Reading the interface between a minibinder and a Solimonas phosphohydrolase

The starting design is a 73-residue minibinder that lays its first helix along a largely hydrophobic surface of a phosphohydrolase from Solimonas. Its second helix and an aspartate-rich loop meet positively charged target residues nearby.

Target sequence, possibly one domain of the enzyme: MQPLLQHPLVDTLLQEHAGDLGEDMAAYRNHCLRVLNYYCWQRTPDEGELRHAIVALVFHDIGIWTDGTWDYLDPSARRMRDWLAANAPELDAELIEAMIQQHHKIRSWQGAHREAVEAFRRADWIDVLLGLAGYGVPKDFRRAVMAALPDAGFHLRLVQLSGKRLLTRPWSPMPMMRW

Starting binder: QRKFSPEELRRLKMQYVFLVLLIFQVQGYRVYGNPDFFDDFDDDDDDDDDLDDHPVVRIVQRFFDIFFSMISQ

Here is the predicted structure of the unmutated complex.
């Protein structure tokens, strides 16, 4: 499978947030596209499922920038629902919200839309932990994805944000993480 | 010493475990570019999707078990 290097919907949605993303646009875009590649490896989404996954992708971390918070799951989901209501009310908001709310779950999701939400969660963990858990996605494919879609400072930014949070809230350094 | 409930301690411990893992993986990536230094810990079989069962996560968790048990004393 060849890495997907761009998608018109990803770029359209990200451009709508260019003011918030600022200097982090390349990092977040590449992260989203890497996760999309790992999602598509695990599933073969039709156009409708792909559209849902892409909306979930663009919004899943967006609260970092739109709301300036490391506790970004609820703000990200709220931004997603506002966007859906205005632009795509026909999409399944509950599916997309589950993808967003559960993507940092440590244990597997057993609720609604289990297979799609789990594929999304696994895809994000592959990228966040830089392949510590591969979830069966081949190493050669993961290396090809990373080579084609470079980090662009994404993971250093995660460390910086974690560090800032740790200094102010040492009792809650990673508030987006869920059991 | 202040006591944490078992649930509070587990939550805090796991946040620190994954913060350490994030830092460690980022540092490894910066040194090696495309890090294979944890290849031996990469998924060799189709284990469940629960990250707390990952062998590297378990190792880091054990170090923090000692630390947080000392705090709760």
């Amino acid at each position: 499978m060849q890495p997907l290097l761009q998608h018109p919907l990803v770029d359209t949605l990200l451009q709508e947030h260019a003011g918030d993303l600022g200097e982090d646009m390349a990092a977040y875009r590449n992260h989203c596209l890497r996760v999309l590649n790992y999602y598509c490896w695990q599933r073969t989404p039709d156009e409708g499922e792909l559209r849902h996954a892409i909306v979930a992708l663009v919004f899943h971390d967006i609260g970092i920038w739109t709301d300036g918070t490391w506790d970004y799951l609820d703000p990200s989901a709220r931004r997603m629902r506002d966007w859906l209501a205005a632009n795509a009310p026909e999409l399944d908001a509950e599916l997309i919200e589950a993808m967003i709310q559960q993507h940092h779950k440590i244990r597997s999701w057993q609720g609604a839309h289990r297979e799609a939400v789990e594929a999304f969660r696994r895809a994000d963990w592959i990228d966040v932990l830089l392949g510590l858990a591969g979830y069966g996605v081949p190493k050669d494919f993961r290396r090809a994805v990373m080579a084609a879609l470079p980090d662009a400072g994404f993971h250093l930014r995660l460390v910086q944000l974690s560090g800032k949070r740790l200094l102010t809230r040492p009792w809650s350094p990673m508030p987006m993480m869920r059991w | 010493q202040r006591k944490f409930s078992p649930e509070e301690l587990r939550r805090l411990k796991m946040q620190y475990v994954f913060l350490v893992l994030l830092i460690f993986q980022v540092q490894g990536y910066r040194v090696y570019g495309n890090p294979d230094f944890f290849d031996d810990f990469d998924d060799d079989d189709d284990d469940d999707d629960d990250l707390d069962d990952h062998p590297v996560v378990r190792i880091v968790q054990r170090f923090f078990d000692i630390f947080f048990s000392m705090i709760s004393q």

The structures and binding effects described here, however plausible, are computed rather than measured. Each design makes swaps in the running best, which at first is the starting binder.

Problem. In the first helix, binder L19 touches target M174. Might L to F at position 19 make this a weaker binder?

Solution. Not weaker, just about equivalent in the prediction. The ring meets target S162, G163 and L166 instead, apparently an even trade. The swap is not kept.

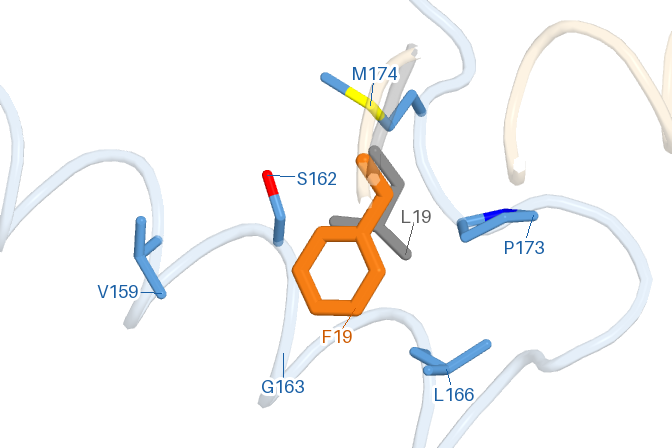
L to F at position 19 near target S162, L166 and M174, with the old side chain gray, the new one orange and target residues blue. Throughout, dashed lines are the polar contacts of just the one model drawn; some don't hold up in repeat predictions, and the text doesn't count them.

Problem. Binder loop residue D43 grazes target Y135 and G136. Would D to L at position 43 be a gain or a loss for binding?

Solution. A predicted loss, so it is dropped. The leucine finds no lasting partner, and binder D39 loses its salt bridge to target K139. A greasy side chain here may unsettle the loop.

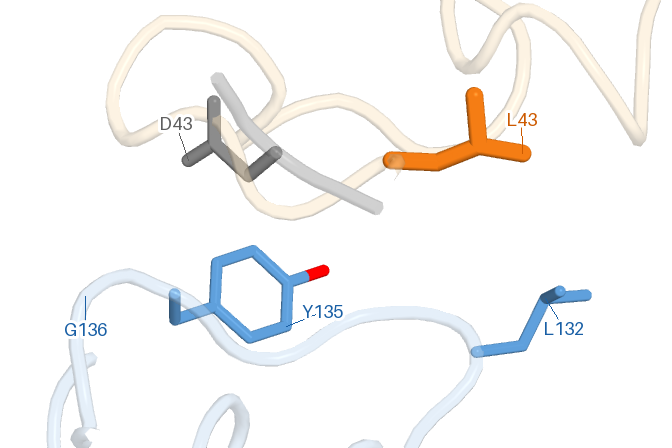
D to L at position 43, with target L132, Y135 and G136.

Problem. Binder M14 touches target I106 and W179, binder D50 meets target R107 and hydrogen-bonds to S108, and binder H54 hydrogen-bonds to the target's L132 backbone. Can you tell whether M to L at position 14, D to E at position 50 and H to Y at position 54 damage the interface?

Solution. Yes, predicted binding suffers greatly, and all are discarded. L14 keeps the same partners, but E50 disengages and Y54 moves to target R107. Losing the loop's hydrogen bonds may be responsible, though no swap is isolated.

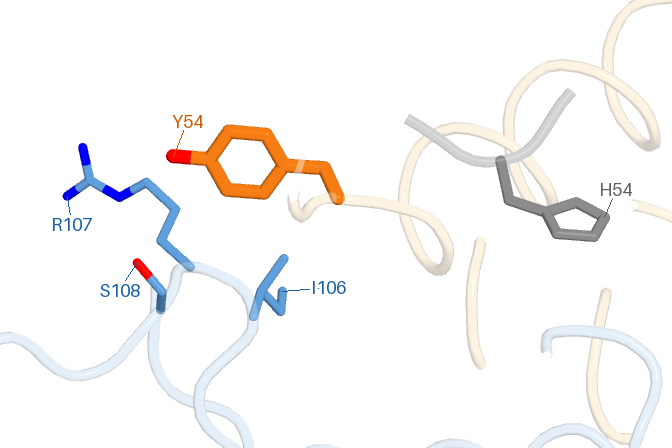
H to Y at position 54, with the old binder laid onto the new pose beside target I106, R107 and S108.

Problem. In the first helix, binder Q25 lies against target L129, L130 and L132, hydrogen-bonding to the L129 backbone. Rate Q to L at position 25 as positive, negative or null for affinity.

Solution. Positive, the prediction says, and this becomes the running best. L25 nestles against target L129 and L132. Among these leucines, a nonpolar side chain is probably worth more than the hydrogen bond.

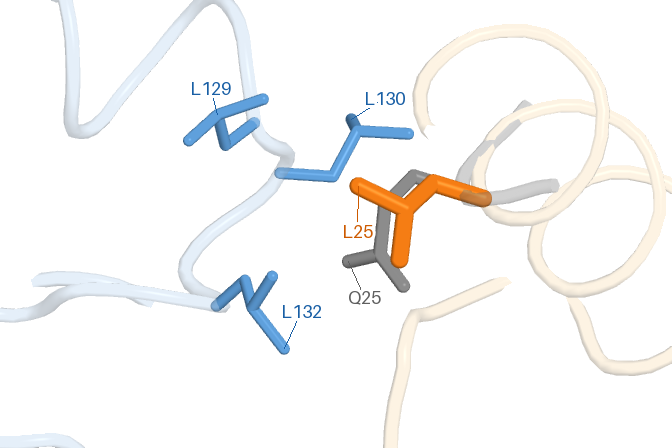
Q to L at position 25, with target L129, L130 and L132.

Problem. Binder F18, midway along that helix, contacts target I106, W125, L129 and M177. Is binding lost with F to I at position 18?

Solution. Yes, modelled binding declines, so F18 stays. Isoleucine reaches only target W125 and M177, suggesting that it underfills the space the ring occupies.

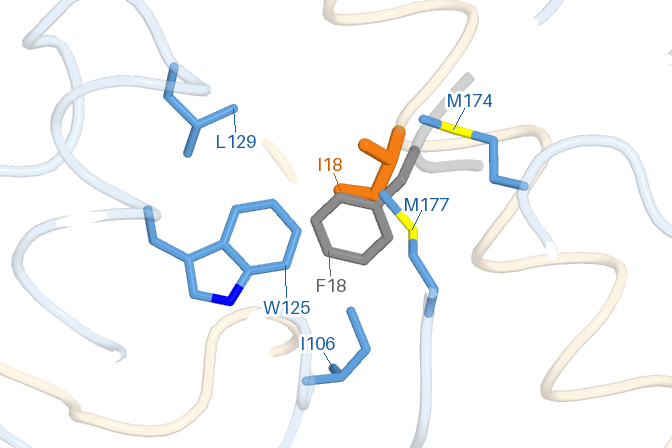
F to I at position 18, with target I106, W125, L129 and M177.

Problem. In the binder's loop, D42 meets target G134 and K139 and forms a salt bridge with R142, while D48 brushes target Y135. Binder S69, in the third helix, has no regular target partner. Might D to F at position 42, D to S at position 48 and S to A at position 69 make a weaker binder?

Solution. Not weaker; predicted stronger, in fact, and all three enter the running best. F42 settles against target L132, as do binder P35 and F38, and the S48 backbone hydrogen-bonds to target Y135. A hydrophobic cluster around L132 may help, but the credit belongs to the set.

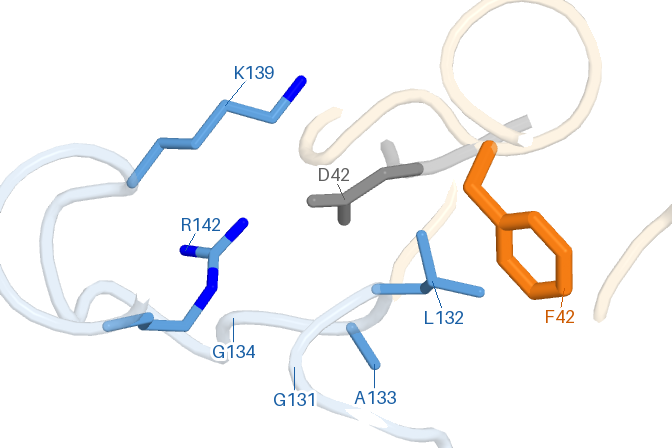
D to F at position 42, with target L132, G134, K139 and R142.

Problem. Binder R10 touches target W179, binder V26 touches target H155 and V159, and binder D50 holds target R107 and S108. Would R to F at position 10, V to R at position 26 and D to K at position 50 be a gain or a loss?

Solution. A large predicted loss, and none is kept. F10 retains its partner and R26 adds target L156, but K50 lets go. Lysine may be repelled by target R107, and arginine may suit its nonpolar surroundings poorly; their effects cannot be separated.

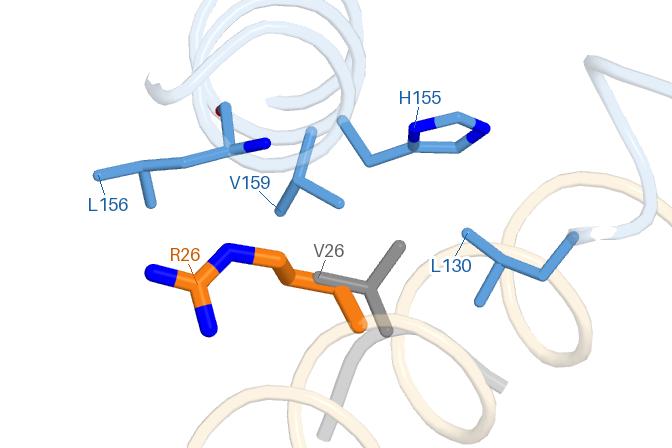
V to R at position 26, with target H155, L156 and V159.

Problem. Binder Y29 rests on target L130, while binder D44 and D49 form salt bridges with target R142 and R122, respectively. Do Y to R at position 29, D to Q at position 44 and D to W at position 49 damage the interface?

Solution. Yes, binding is expected to suffer badly, so the set is dropped. R29 pairs with target D151, Q44 loses contact, and W49 lies against target R122 and Y135. The new charge pair perhaps cannot replace those the loop gives up.

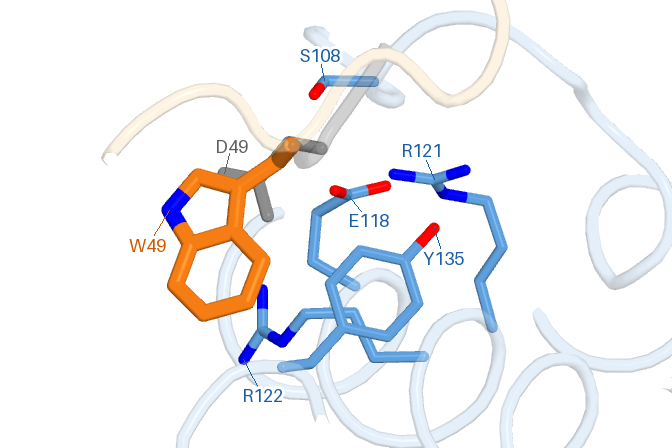
D to W at position 49, with target R121, R122 and Y135.

Problem. Binder Q15 meets target P173 and M174, binder L22 meets target L158 and V159, and binder D39 pairs with target K139 and R143. Rate Q to R at position 15, L to T at position 22 and D to E at position 39 together for affinity.

Solution. Negative, as computed, and none carries forward. R15 extends to target M177 and W179, and E39 keeps its salt bridges, but T22 only skims target V159. Lost hydrophobic packing is a plausible cause, untested alone.

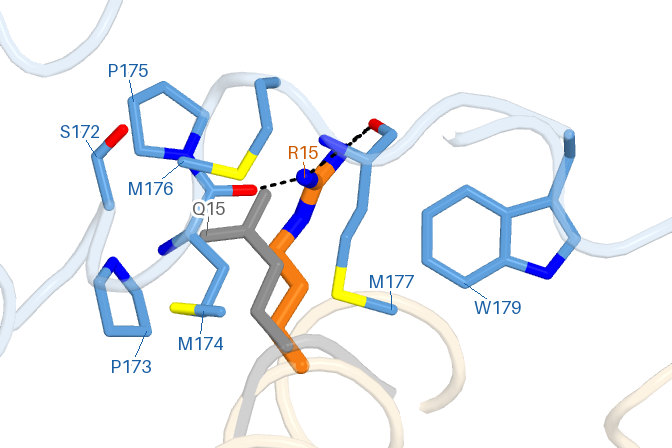
Q to R at position 15, with target P173, M174, M177 and W179.

Problem. Binder R11 hydrogen-bonds to the target backbone at P175 and M177, near the like-charged R178. Binder L21 grazes target L129, and binder D49 pairs with target R122. Is binding lost with R to E at position 11, L to I at position 21 and D to E at position 49?

Solution. No, it is predicted to be roughly preserved, and the running best stands. E11 hydrogen-bonds to the target's W179 backbone, I21 remains peripheral, and E49 retains the salt bridge. Similar interactions seem to replace the old ones.

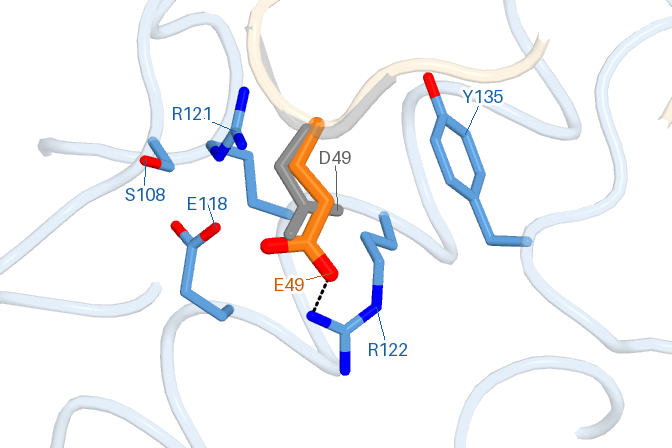
D to E at position 49, with target E118, R121 and R122.

Problem. Binder Q27 has no lasting target contact, while binder Y29 and F42 touch target L130 and L132, respectively. Might Q to A at position 27, Y to A at position 29 and F to L at position 42 make a weaker binder?

Solution. Yes, a weaker binder by prediction, so it is set aside. L42 still meets target L132, but A29 hardly reaches target L130. Removing both rings probably leaves these leucines less well covered.

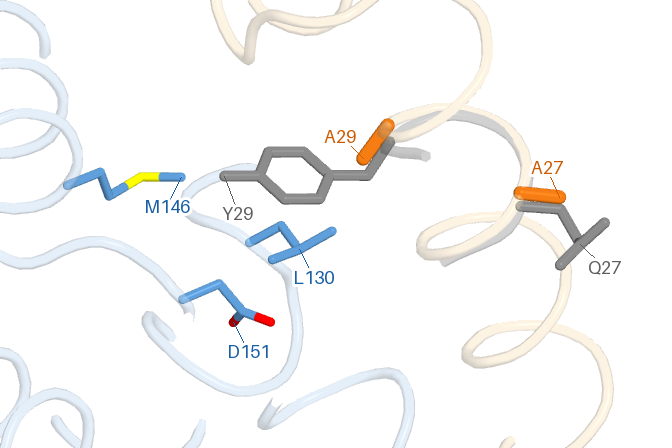
Y to A at position 29 and Q to A at position 27, with target L130, M146 and D151.

Problem. In the current running best, binder F18 contacts target I106, W125 and M177. Would F to I at position 18 be a gain or a loss in this setting?

Solution. A predicted loss again, and F18 remains. Isoleucine picks up target M174 but misses I106 as before, which suggests that the ring's reach matters.

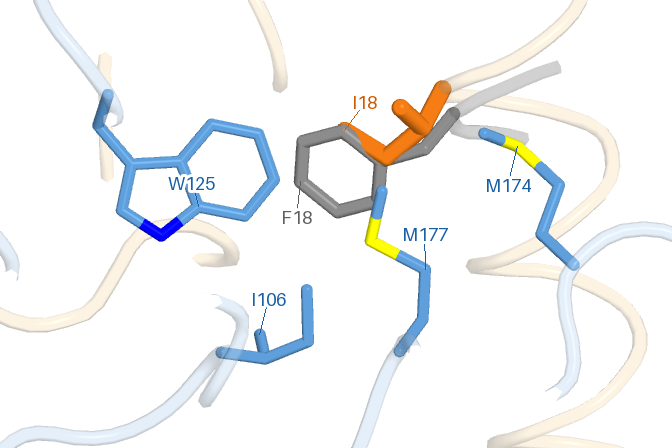
F to I at position 18, with target I106, W125, M174 and M177.

Problem. Early in the first helix, binder L12 leans on target W171. Can you tell whether L to V at position 12 damages the interface?

Solution. No, modelled binding about holds, though the swap is not adopted. Valine still touches target W171, so a smaller nonpolar group appears sufficient.

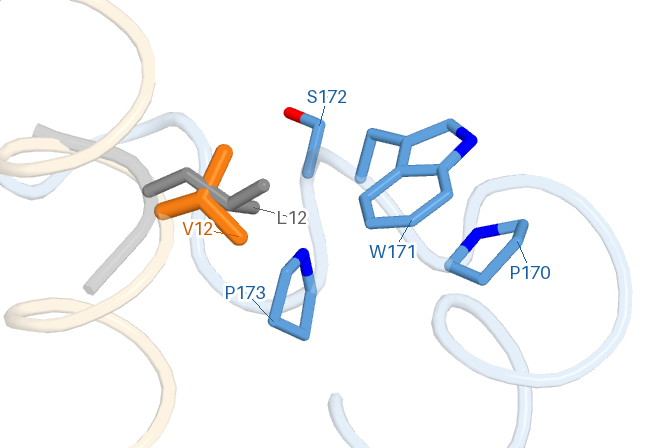
L to V at position 12, with target W171 and P173.

Problem. In the second helix, binder D36 forms a salt bridge with target R143. Rate D to H at position 36 as positive, negative or null for affinity.

Solution. Negative, in the prediction, so D36 stays. Histidine touches target R143 and M146 without the salt bridge, implying that charge matters more here than added surface.

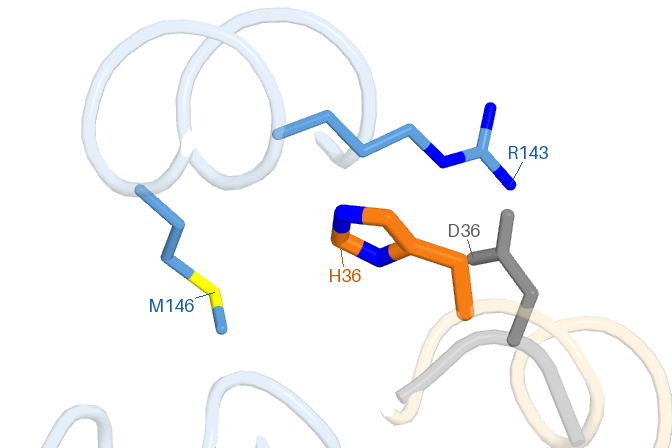
D to H at position 36, with target R143 and M146.

Problem. Binder R30 touches target L156, while binder K13 and F64 have no consistent target partners. Is binding lost with K to S at position 13, R to A at position 30 and F to Y at position 64?

Solution. Yes, computed binding declines, and the swaps are dropped. None of the new residues engages the target. Losing the L156 contact may contribute, but indirect effects of the other swaps remain possible.

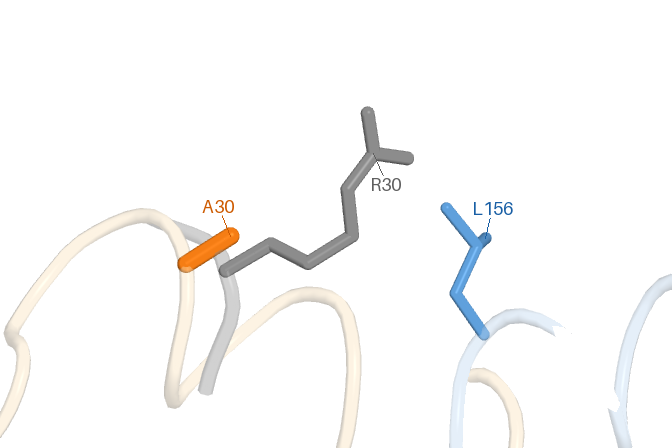
R to A at position 30, with target L156.

Problem. Binder R62, in the third helix, makes no sustained contact with the target. Might R to E at position 62 make this a weaker binder?

Solution. Not weaker, just about equivalent as modelled, and the running best is unchanged. Glutamate also stays clear of the target, which probably explains why reversing the charge matters little.

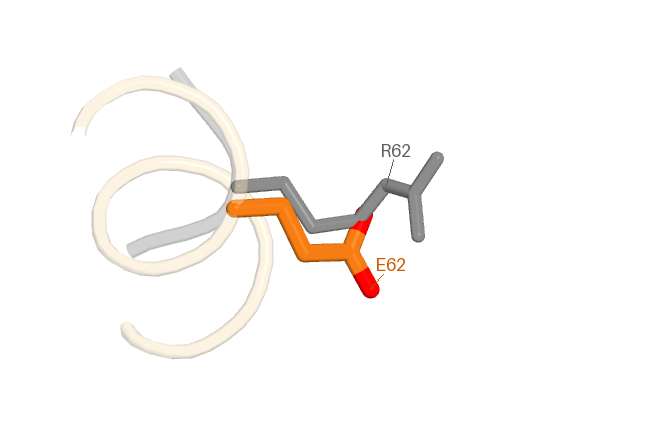
R to E at position 62, with no target residue close enough to draw.

The best design overall, predicted to bind better than the start, carries Q to L at position 25, D to F at position 42, D to S at position 48 and S to A at position 69.

Final binder: QRKFSPEELRRLKMQYVFLVLLIFLVQGYRVYGNPDFFDDFFDDDDDSDDLDDHPVVRIVQRFFDIFFAMISQ

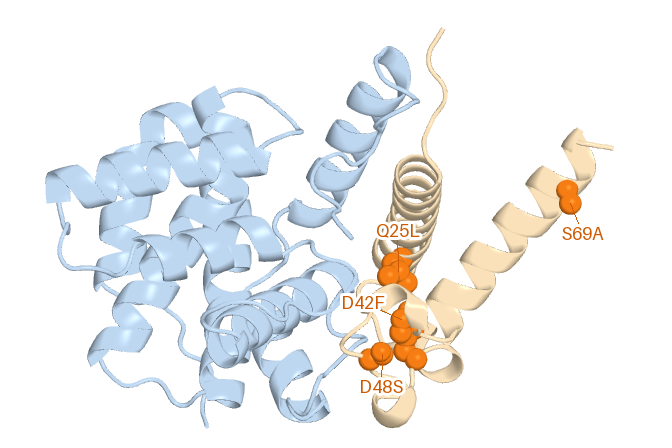
The whole final complex, with the target pale blue, the binder pale orange and side chains that differ from the start as orange spheres.

For this target, the predictions favor a hydrophobic face on the binder's first helix, most clearly phenylalanine at position 18 and leucine at 25. Grouped swaps suggest, less firmly, keeping binder L22, V26, Y29 and R30, with F42 covering target L132. Binder positions 12 and 19 tolerate the nonpolar alternatives tried.

Beside that face, the predictions favor acidic residues that meet the target's basic ones, especially binder D36 opposite target R143. They probably also favor binder D44, either acid at 49, and aspartate at 50, where both replacements lose hold of target S108 in designs that fare far worse. They argue against shrinking the central hydrophobic side chains, removing these acids, or adding a greasy residue where it finds no partner, as at binder position 43.